Our target is a catechol 2,3-dioxygenase-like lactoylglutathione lyase family enzyme from Betaproteobacteria, and the sequence shown may be one domain of it: MNPLSASSVTCMLPVKDLDRARRFYEDALGLEPLGAKPDGKFIYRCGGTELALFPKPEGTKAEHTAVSFRVDHISESVAALKKRGVRFADYDFPGLKTVEHVCVLGSEKAAWFEDPEGNILCLHEDIA

The binder is a nanobody, numbered sequentially along the chain, and it starts from this sequence: EVQLVESGGGLVQAGGSLRLSCVASGINIGKRALAWYRQPPGNERDWVATILRDVTSYADSVKGRFTVSRDNAKNTLYLQMNSLEPEDTATYYCWDYKNKIWGQGTLVTVSS

Here is the predicted structure of the unmutated complex.
Amino acid sequence: MNPLSASSVTCMLPVKDLDRARRFYEDALGLEPLGAKPDGKFIYRCGGTELALFPKPEGTKAEHTAVSFRVDHISESVAALKKRGVRFADYDFPGLKTVEHVCVLGSEKAAWFEDPEGNILCLHEDIA
Amino acid sequence: EVQLVESGGGLVQAGGSLRLSCVASGINIGKRALAWYRQPPGNERDWVATILRDVTSYADSVKGRFTVSRDNAKNTLYLQMNSLEPEDTATYYCWDYKNKIWGQGTLVTVSS
């Protein structure tokens, strides 16, 4: 009836340098490591989901947000991550303006950053 | 070396639809902030829509009727315009925020 509705999701992110990526996800983002898999992936617990880093020598060519982390208080999360060295993007275009790194987009607030591997990441807070 | 070329304009009746294209050369539009603007006859250019990666934003006057999108393989930005009104009559331009380059424009005339 609903084959995957009860299934959890694992987010898959390519990384060029697994050690460098692990330092970012562990030290800057504070994710809980679950460990390596036999095929070389490295897994993190992330709320009710998992996030997997896999080695890819050419890295990512993705041009979209790869992962967005849902947070309850985006300004506090931004401040905490900045203190840990995360650099957030800022925009000042018609219809897309950040104030203290946070952009209001209809039903949510968003803030964007990148990992050292070029993956585009986001924090979001639901408004409605 | 950077060029933006709009096409797809024309005459359309109110309530109709039209899709505009903006073909880019000299840039890769995938991660680029791009926009559609329009210039009604005798008026200034007005912002219509912005696209940055997977994020889109629209002027209130077109929200719900217009959709911006792109095809990265063709390096082309699109504007799908539905439920057109006579007030939508304008020359439509695409805009590259980084290089501050306009296209030549494509005229859309919406008849009542």

Everything I say about structure and binding is computed by a prediction model, not measured, and may not reflect what really happens in a tube.

## Mutant 1: G30F, K31L, L52A

The first mutant carries three mutations. G30 and K31 sit in CDR1 of the nanobody, and L52 sits in CDR2. In the parent sequence, G30 only grazes the target's E63, K31 lies against that same E63, and L52 rests on the target's Y91 and L96. What happens when all three change?

The mutant is predicted to bind far more weakly. The model no longer settles on one way of docking it, so there are no new contacts to read. L52A removes greasy bulk and K31L removes a positive charge near an acid, and either might contribute, but the three mutations cannot be separated here. The parent sequence stays as it was.

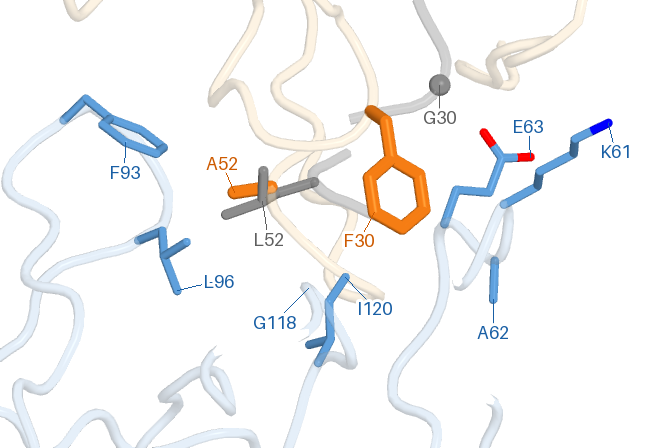
G30F and L52A in close-up, with the old side chains in gray, the new ones in orange, and the target's K61, A62, E63, F93, L96, G118 and I120 in blue. These views use one predicted model apiece and draw its polar contacts as dashes; the text follows the consensus of the predictions, so the two can differ.

## Mutant 2: R53K

Now a single mutation in CDR2. The parent's R53 touches the target's E63 and I120 and hydrogen-bonds to Y91. Lysine keeps the positive charge on a different, slimmer head group.

Computed binding goes down. K53 keeps the hydrogen bond to Y91 and the contact with I120, but its contact with E63 is gone. The charge alone is probably not enough; arginine's larger head group seems better able to serve all three target residues at once.

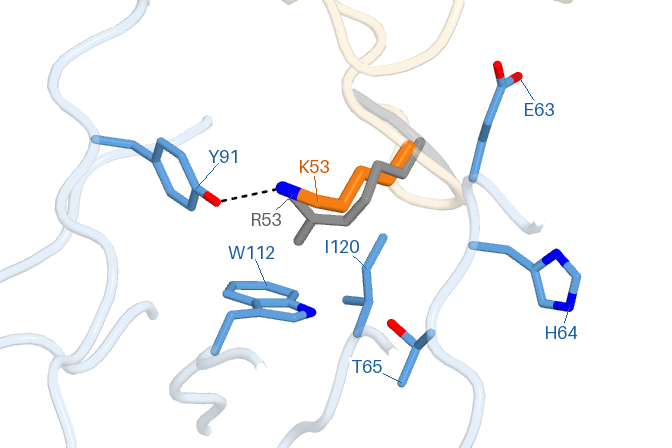
R53K in close-up, beside the target's E63, H64, T65, Y91, W112 and I120.

## Mutant 3: D54V, Y97S

This mutant changes two loops. D54, in CDR2, lies against the target's H64 and hydrogen-bonds to T65, both to its backbone and to its side chain. Y97, in CDR3, covers the target's F93 and P94. Valine cannot hydrogen-bond through its side chain, and serine is far smaller than tyrosine.

Predicted affinity decreases sharply. Again the model finds no docking it trusts, so the contacts cannot tell us which mutation matters more. A plausible inference is that losing a polar anchor and an aromatic one together is too much. We go on with the same parent sequence.

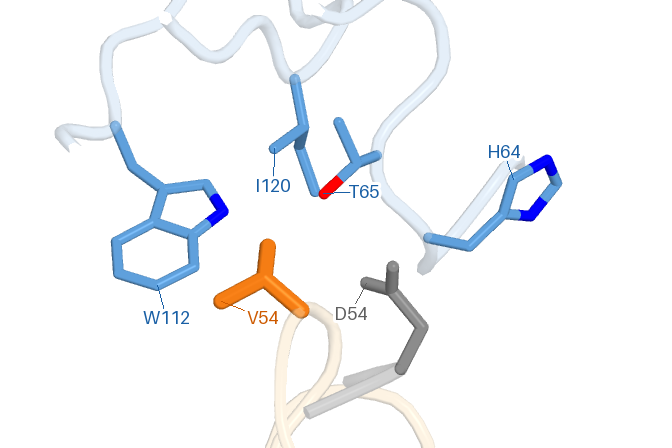
D54V, with the mutant laid onto the parent's pose, near the target's H64, T65, W112 and I120.

## Mutant 4: K31R

Back to CDR1, with one mutation. K31 lies against the target's E63, and arginine swaps one positive side chain for another.

Predicted binding hardly moves. R31 still lies against E63, just as K31 did. Since charge and contact are both preserved, a near-even result is about what we would expect. With no clear gain, the mutation is not carried forward.

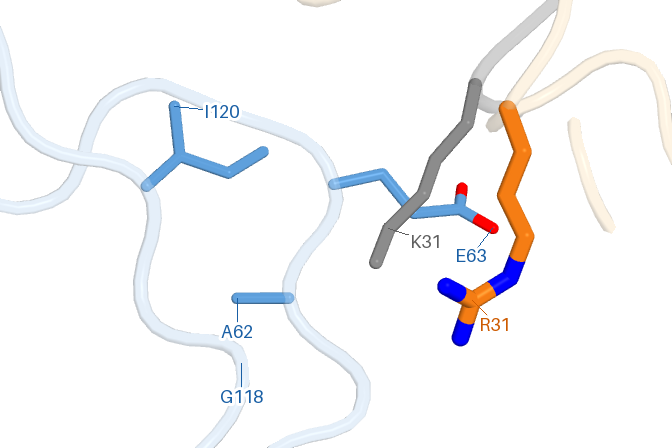
K31R in close-up, with the target's A62, E63, G118 and I120.

## Mutant 5: V55I, Y58I

Two mutations in CDR2. The parent's V55 nestles against the target's L105 and W112, two residues on its strands. Y58 has no steady contact with the target. Both become isoleucine.

This mutant is predicted to bind more tightly, and it becomes the new parent sequence. I55 keeps W112 and now touches L96 in place of L105, while I58 still makes no steady contact. The extra carbon of isoleucine may suit this greasy patch a little better than valine. That is only an inference, because Y58I came along and its share is unknown.

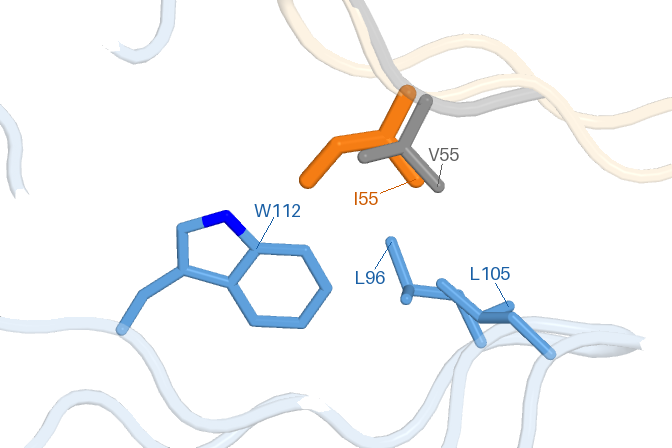
V55I in close-up, facing the target's L96, L105 and W112.

## Mutant 6: R53I, Y97R

With V55I and Y58I now in the parent sequence, two familiar positions change together. R53 touches E63 and I120 and hydrogen-bonds to Y91; Y97 covers F93 and P94. One mutation removes an arginine, and the other adds one.

Computed binding falls a long way. I53 lies against H64, W112 and I120, with no hydrogen bond. R97 finds a salt bridge with the target's D92, a hydrogen bond to that residue's backbone, and a contact with F93, but P94 is lost. K31 also lets go of E63, while N72, in the framework, picks it up. The new salt bridge evidently does not make up for the rest, perhaps because an aromatic ring and a polar anchor have both gone.

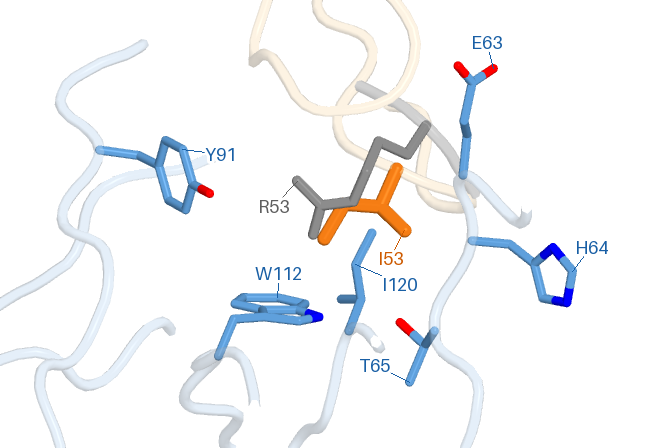
R53I in close-up, among the target's E63, H64, T65, Y91, W112 and I120.

## Mutant 7: G30R, D54T

One mutation in CDR1, one in CDR2. In the parent, G30 only brushes E63. D54 touches H64 and T65 and hydrogen-bonds to T65's backbone and side chain. Arginine brings a positive charge towards E63, and threonine keeps a polar group at 54 without the negative charge.

The pair is predicted to weaken binding. R30 does form a salt bridge with E63, plus a hydrogen bond to the backbone of K61. T54, however, keeps only H64. Elsewhere, K31 loses E63 and R53 loses its hydrogen bond to Y91. It looks as though a new charge pair at the edge does not pay for the bonds lost around T65, though the two mutations were never tested apart.

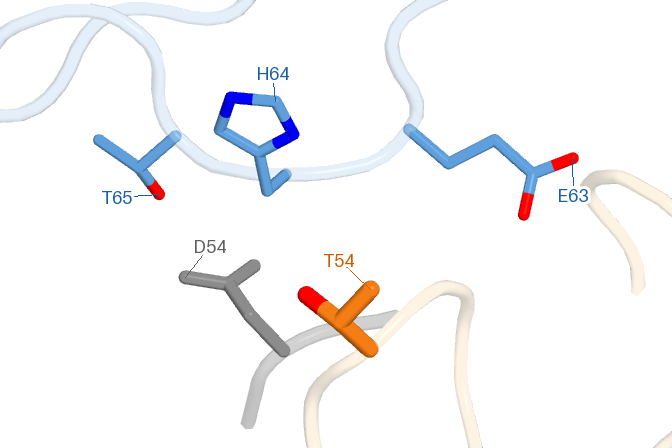
D54T in close-up, next to the target's E63, H64 and T65.

## Mutant 8: R53Y

R53 again, this time alone. Its contacts are E63, I120 and the hydrogen bond to Y91. Tyrosine offers a ring and a hydroxyl, but no charge.

Predicted affinity decreases. Y53 still hydrogen-bonds to Y91 and touches I120, and it adds W112, but E63 is lost. Its neighbors shift too: D54 no longer touches T65's side of the loop, I55 leaves L96, and K31 now reaches I120. An uncharged side chain has less to offer the acid E63, which may be part of the cost. The parent sequence is unchanged.

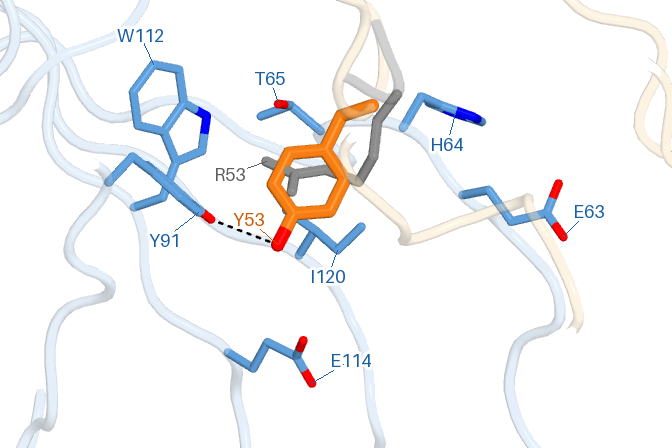
R53Y in close-up, with the target's E63, H64, T65, Y91, W112, E114 and I120.

## Mutant 9: L52G, R53K

Two neighbors in CDR2 change. L52 rests on Y91 and L96, and R53 holds E63, I120 and Y91. Glycine leaves no side chain at all at 52.

The mutant is predicted to bind much more weakly, and the model gives no docking it is sure of. R53K on its own, in the earlier parent, cost less than this. That hints that losing the leucine hurts as well, since glycine has nothing to bury against L96, but the comparison crosses two parent sequences.

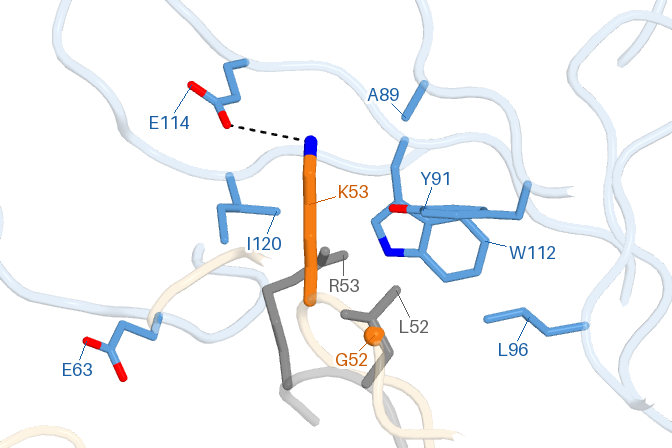
L52G and R53K in close-up, near the target's E63, A89, Y91, L96, W112, E114 and I120.

## Mutant 10: L52F, D54V, Y97S

Three mutations now: L52, which rests on Y91 and L96; D54, which holds H64 and T65; and Y97, which covers F93 and P94. Phenylalanine adds bulk, while valine and serine take away polar and aromatic groups.

Computed binding drops steeply. F52 keeps Y91 and L96 and gains F93. V54 retains only H64, and S97 scarcely reaches F93. Y37 moves onto P94, and R53 swaps its links to E63 and Y91 for a salt bridge with E114; K31 leaves E63 as well. The larger ring at 52 does not rescue the mutant, and the likeliest losses are the hydrogen bonds to T65 and the aromatic cover at 97.

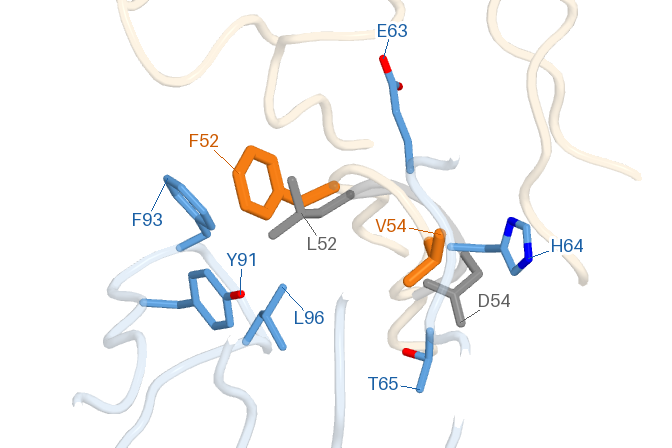
L52F and D54V in close-up, around the target's E63, H64, T65, Y91, F93 and L96.

## Mutant 11: G30K

A single mutation in CDR1. G30 only skims E63, and lysine could reach it with a positive charge.

Predicted binding stays about level. K30 does lie against E63 and forms a salt bridge with it. The contacts do not explain why this brings no gain; perhaps E63 is already well served by its other partners, K31, R53 and N72. The mutation is not kept.

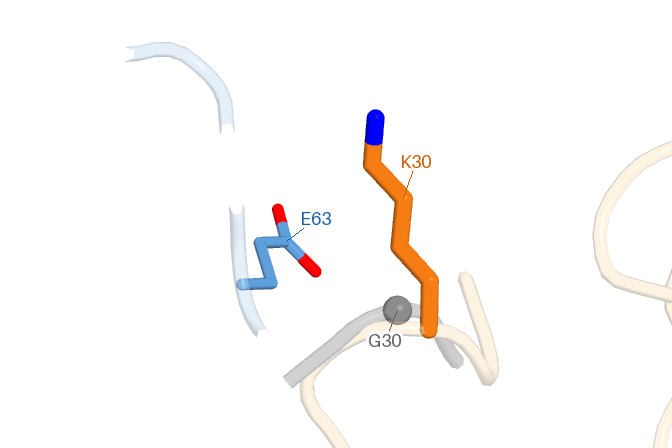
G30K in close-up, facing the target's E63.

## Mutant 12: T50D

T50, in CDR2, hydrogen-bonds to the backbone of the target's P94. Aspartate is similar in size but carries a negative charge.

The mutation is predicted to weaken binding. D50 hydrogen-bonds to the backbone of G95 instead of P94, L52 loses its contact with L96, and D54 loses its contact with T65, though not its hydrogen bonds there. A buried charge is costly unless it is well paired, and here it finds no positive partner on the target.

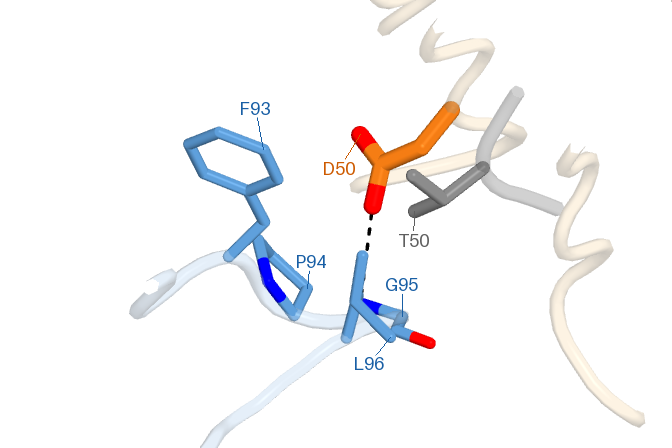
T50D in close-up, with the target's F93, P94, G95 and L96.

## Mutant 13: Y97F

Position 97 in CDR3 once more, now alone. Y97 covers F93 and P94, and its hydroxyl makes no listed hydrogen bond to the target. Phenylalanine keeps the ring and drops the hydroxyl.

Computed binding goes up, and this mutant is our new parent sequence. F97 touches the same two residues, F93 and P94. The likely reason is polarity: against a greasy pair like this, a plain ring avoids burying a hydroxyl with no partner.

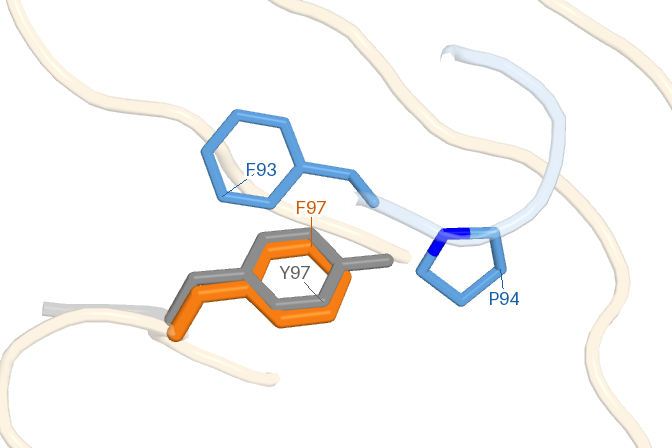
Y97F in close-up, against the target's F93 and P94.

## Mutant 14: D54Y

With F97 in place, D54 is mutated by itself. It lies against H64 and hydrogen-bonds to the backbone and side chain of T65. Tyrosine is much larger and uncharged.

Predicted affinity falls heavily. Y54 still touches H64, but both hydrogen bonds to T65 disappear. R53 loses E63 and Y91, and R70 forms a salt bridge with E63. The bulk of tyrosine probably does not fit where a small acid did, and this time no other mutation shares the blame.

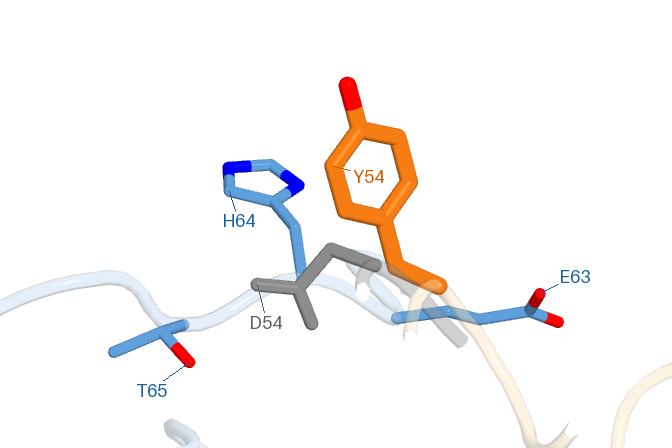
D54Y in close-up, beside the target's E63, H64 and T65.

## Mutant 15: G30L, R53H

CDR1 and CDR2 together. G30 brushes E63, and R53 holds E63, I120 and Y91. Leucine is greasy, and histidine is shorter than arginine.

The mutant is predicted to bind more weakly. L30 now lies against E63, an awkward partner for a greasy side chain. H53 keeps only I120, and N72 loses its hydrogen bond to E63. Histidine's shorter reach may explain the missing contacts, but we cannot divide the loss between the two mutations.

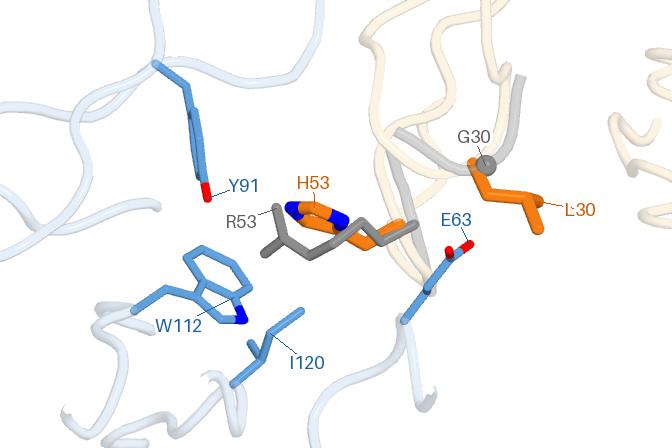
G30L and R53H in close-up, near the target's E63, Y91, W112 and I120.

## Mutant 16: K31H, L52V, D54Y

Three mutations again. K31 lies against E63, L52 rests on Y91 and L96, and D54 holds H64 and T65.

Binding is predicted to weaken greatly. Yet the contact list looks rich: H31 keeps E63; V52 touches Y91, F93 and L96; and Y54 touches E63, H64, T65, W112 and I120, with hydrogen bonds to T65 and W112. I55 gains Y91, while R53 loses E63 and Y91. More contacts do not mean tighter predicted binding. The hydrogen bond to T65's backbone is missing, as in D54Y alone, and that may matter more.

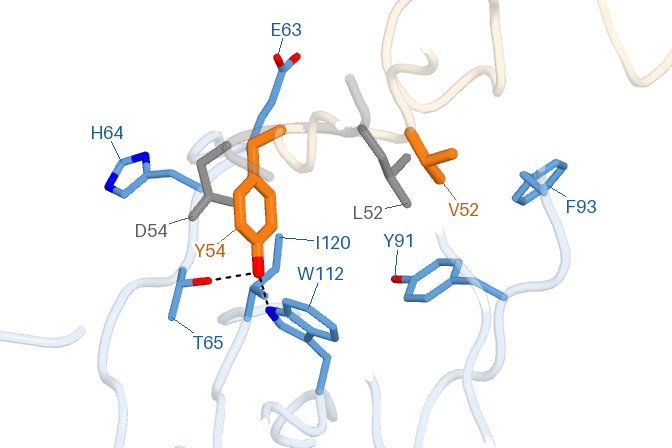
L52V and D54Y in close-up, among the target's E63, H64, T65, Y91, F93, W112 and I120.

## Mutant 17: G30K, K31G, R32N

Three neighbors in CDR1. G30 skims E63, K31 lies against it, and R32 has no steady contact with the target. In effect, the lysine moves one position along the loop.

This mutant is predicted to bind more tightly, and it replaces the parent sequence. K30 touches E63 and forms a salt bridge with it, while G31 and N32 make no steady contact. A positive charge opposite an acid makes sense, but G30K alone was about even in an earlier parent, so the gain may depend on the combination.

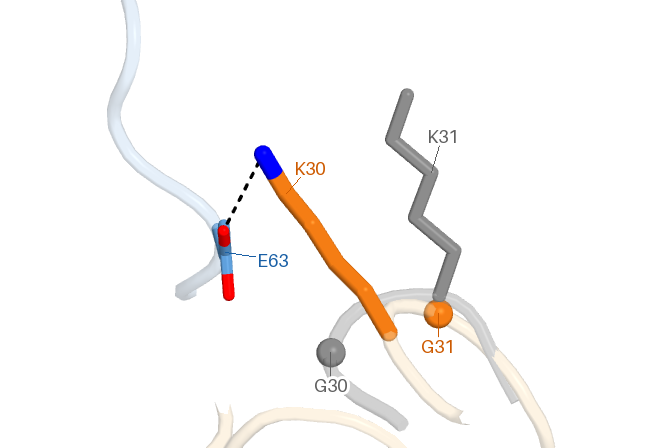
G30K and K31G in close-up, facing the target's E63.

## Mutant 18: K30Y

The new K30 is tested directly. It touches E63 and forms a salt bridge with it; tyrosine has no charge to offer.

Computed binding goes down. Y30 stays against E63 and hydrogen-bonds to the backbone of E63 and H64, but the salt bridge is gone. N72 loses its hydrogen bond to E63, D54 its contact with T65, and I55 gains L105. Losing the charge is the simplest explanation.

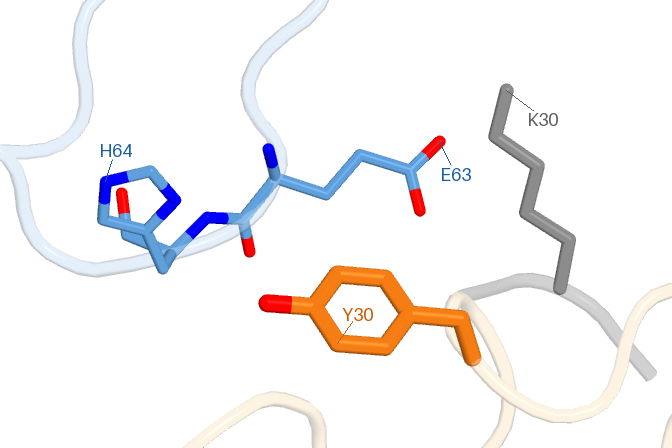
K30Y in close-up, with the target's E63 and H64.

## Mutant 19: R53F

R53 still touches E63 and I120 and hydrogen-bonds to Y91. Phenylalanine is bulky but can neither carry charge nor hydrogen-bond through its side chain.

The mutation is predicted to weaken binding. F53 keeps E63 and I120, but the hydrogen bond to Y91 is lost. That polar link, along with the charge facing E63, is probably what the ring cannot replace.

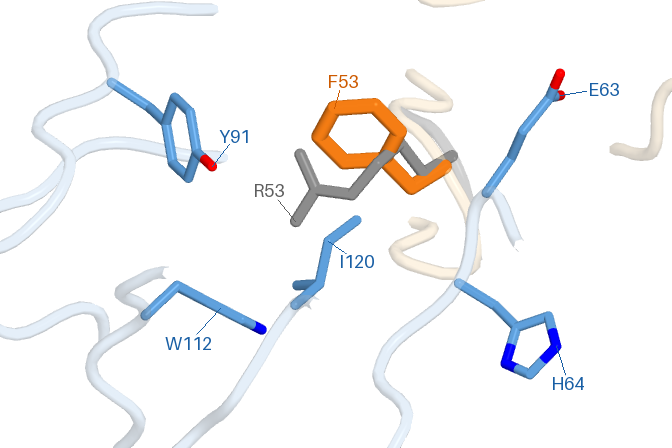
R53F in close-up, around the target's E63, H64, Y91, W112 and I120.

## The best design

The overall best is mutant 17, which carries V55I, Y58I, Y97F, G30K, K31G and R32N, and is predicted to bind far more tightly than the starting design: EVQLVESGGGLVQAGGSLRLSCVASGINIKGNALAWYRQPPGNERDWVATILRDITSIADSVKGRFTVSRDNAKNTLYLQMNSLEPEDTATYYCWDFKNKIWGQGTLVTVSS

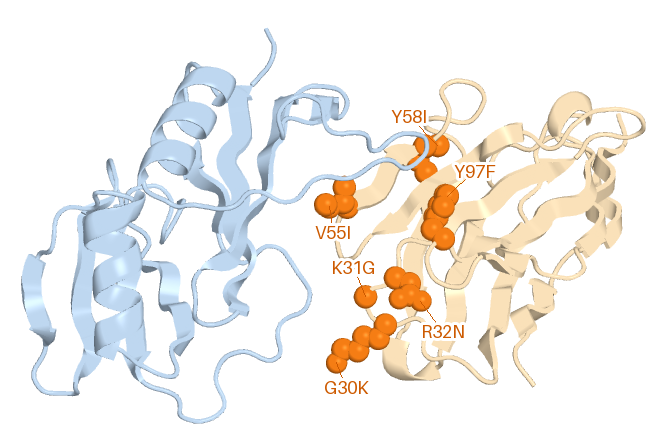
The whole final complex, with the target in pale blue, the binder in pale orange, and the side chains that differ from the start as orange spheres.

## What this target wants

The predictions favor a binder that combines polar anchors with greasy cover. At 53, keep arginine: every replacement tried alone, K, Y or F, is predicted to weaken binding, and each loses either E63 or the hydrogen bond to Y91. At 54, keep the small acid that bonds to T65. Tyrosine alone is very costly there, and valine and threonine also appear only in weaker mutants, though always with other mutations.

At 97, use a flat aromatic ring against F93 and P94, with phenylalanine favored over tyrosine; serine and arginine appear only in much weaker combinations. At 55, isoleucine looks good against L96 and W112, with the caveat that it arrived with Y58I. At 52, leucine is the safe choice, since every mutant that changes it does much worse, but none changes it alone. At 50, threonine is favored over aspartate.

Near E63, a positive charge from CDR1 is welcome. Lysine at 30 works in the best design and beats tyrosine there, yet adds little by itself in an earlier parent. A33, W47, S57 and N72 also touch the target in the final model, but were never mutated, so their importance is untested. Above all, avoid trading the T65 and Y91 hydrogen bonds for extra bulk, or for a new salt bridge elsewhere.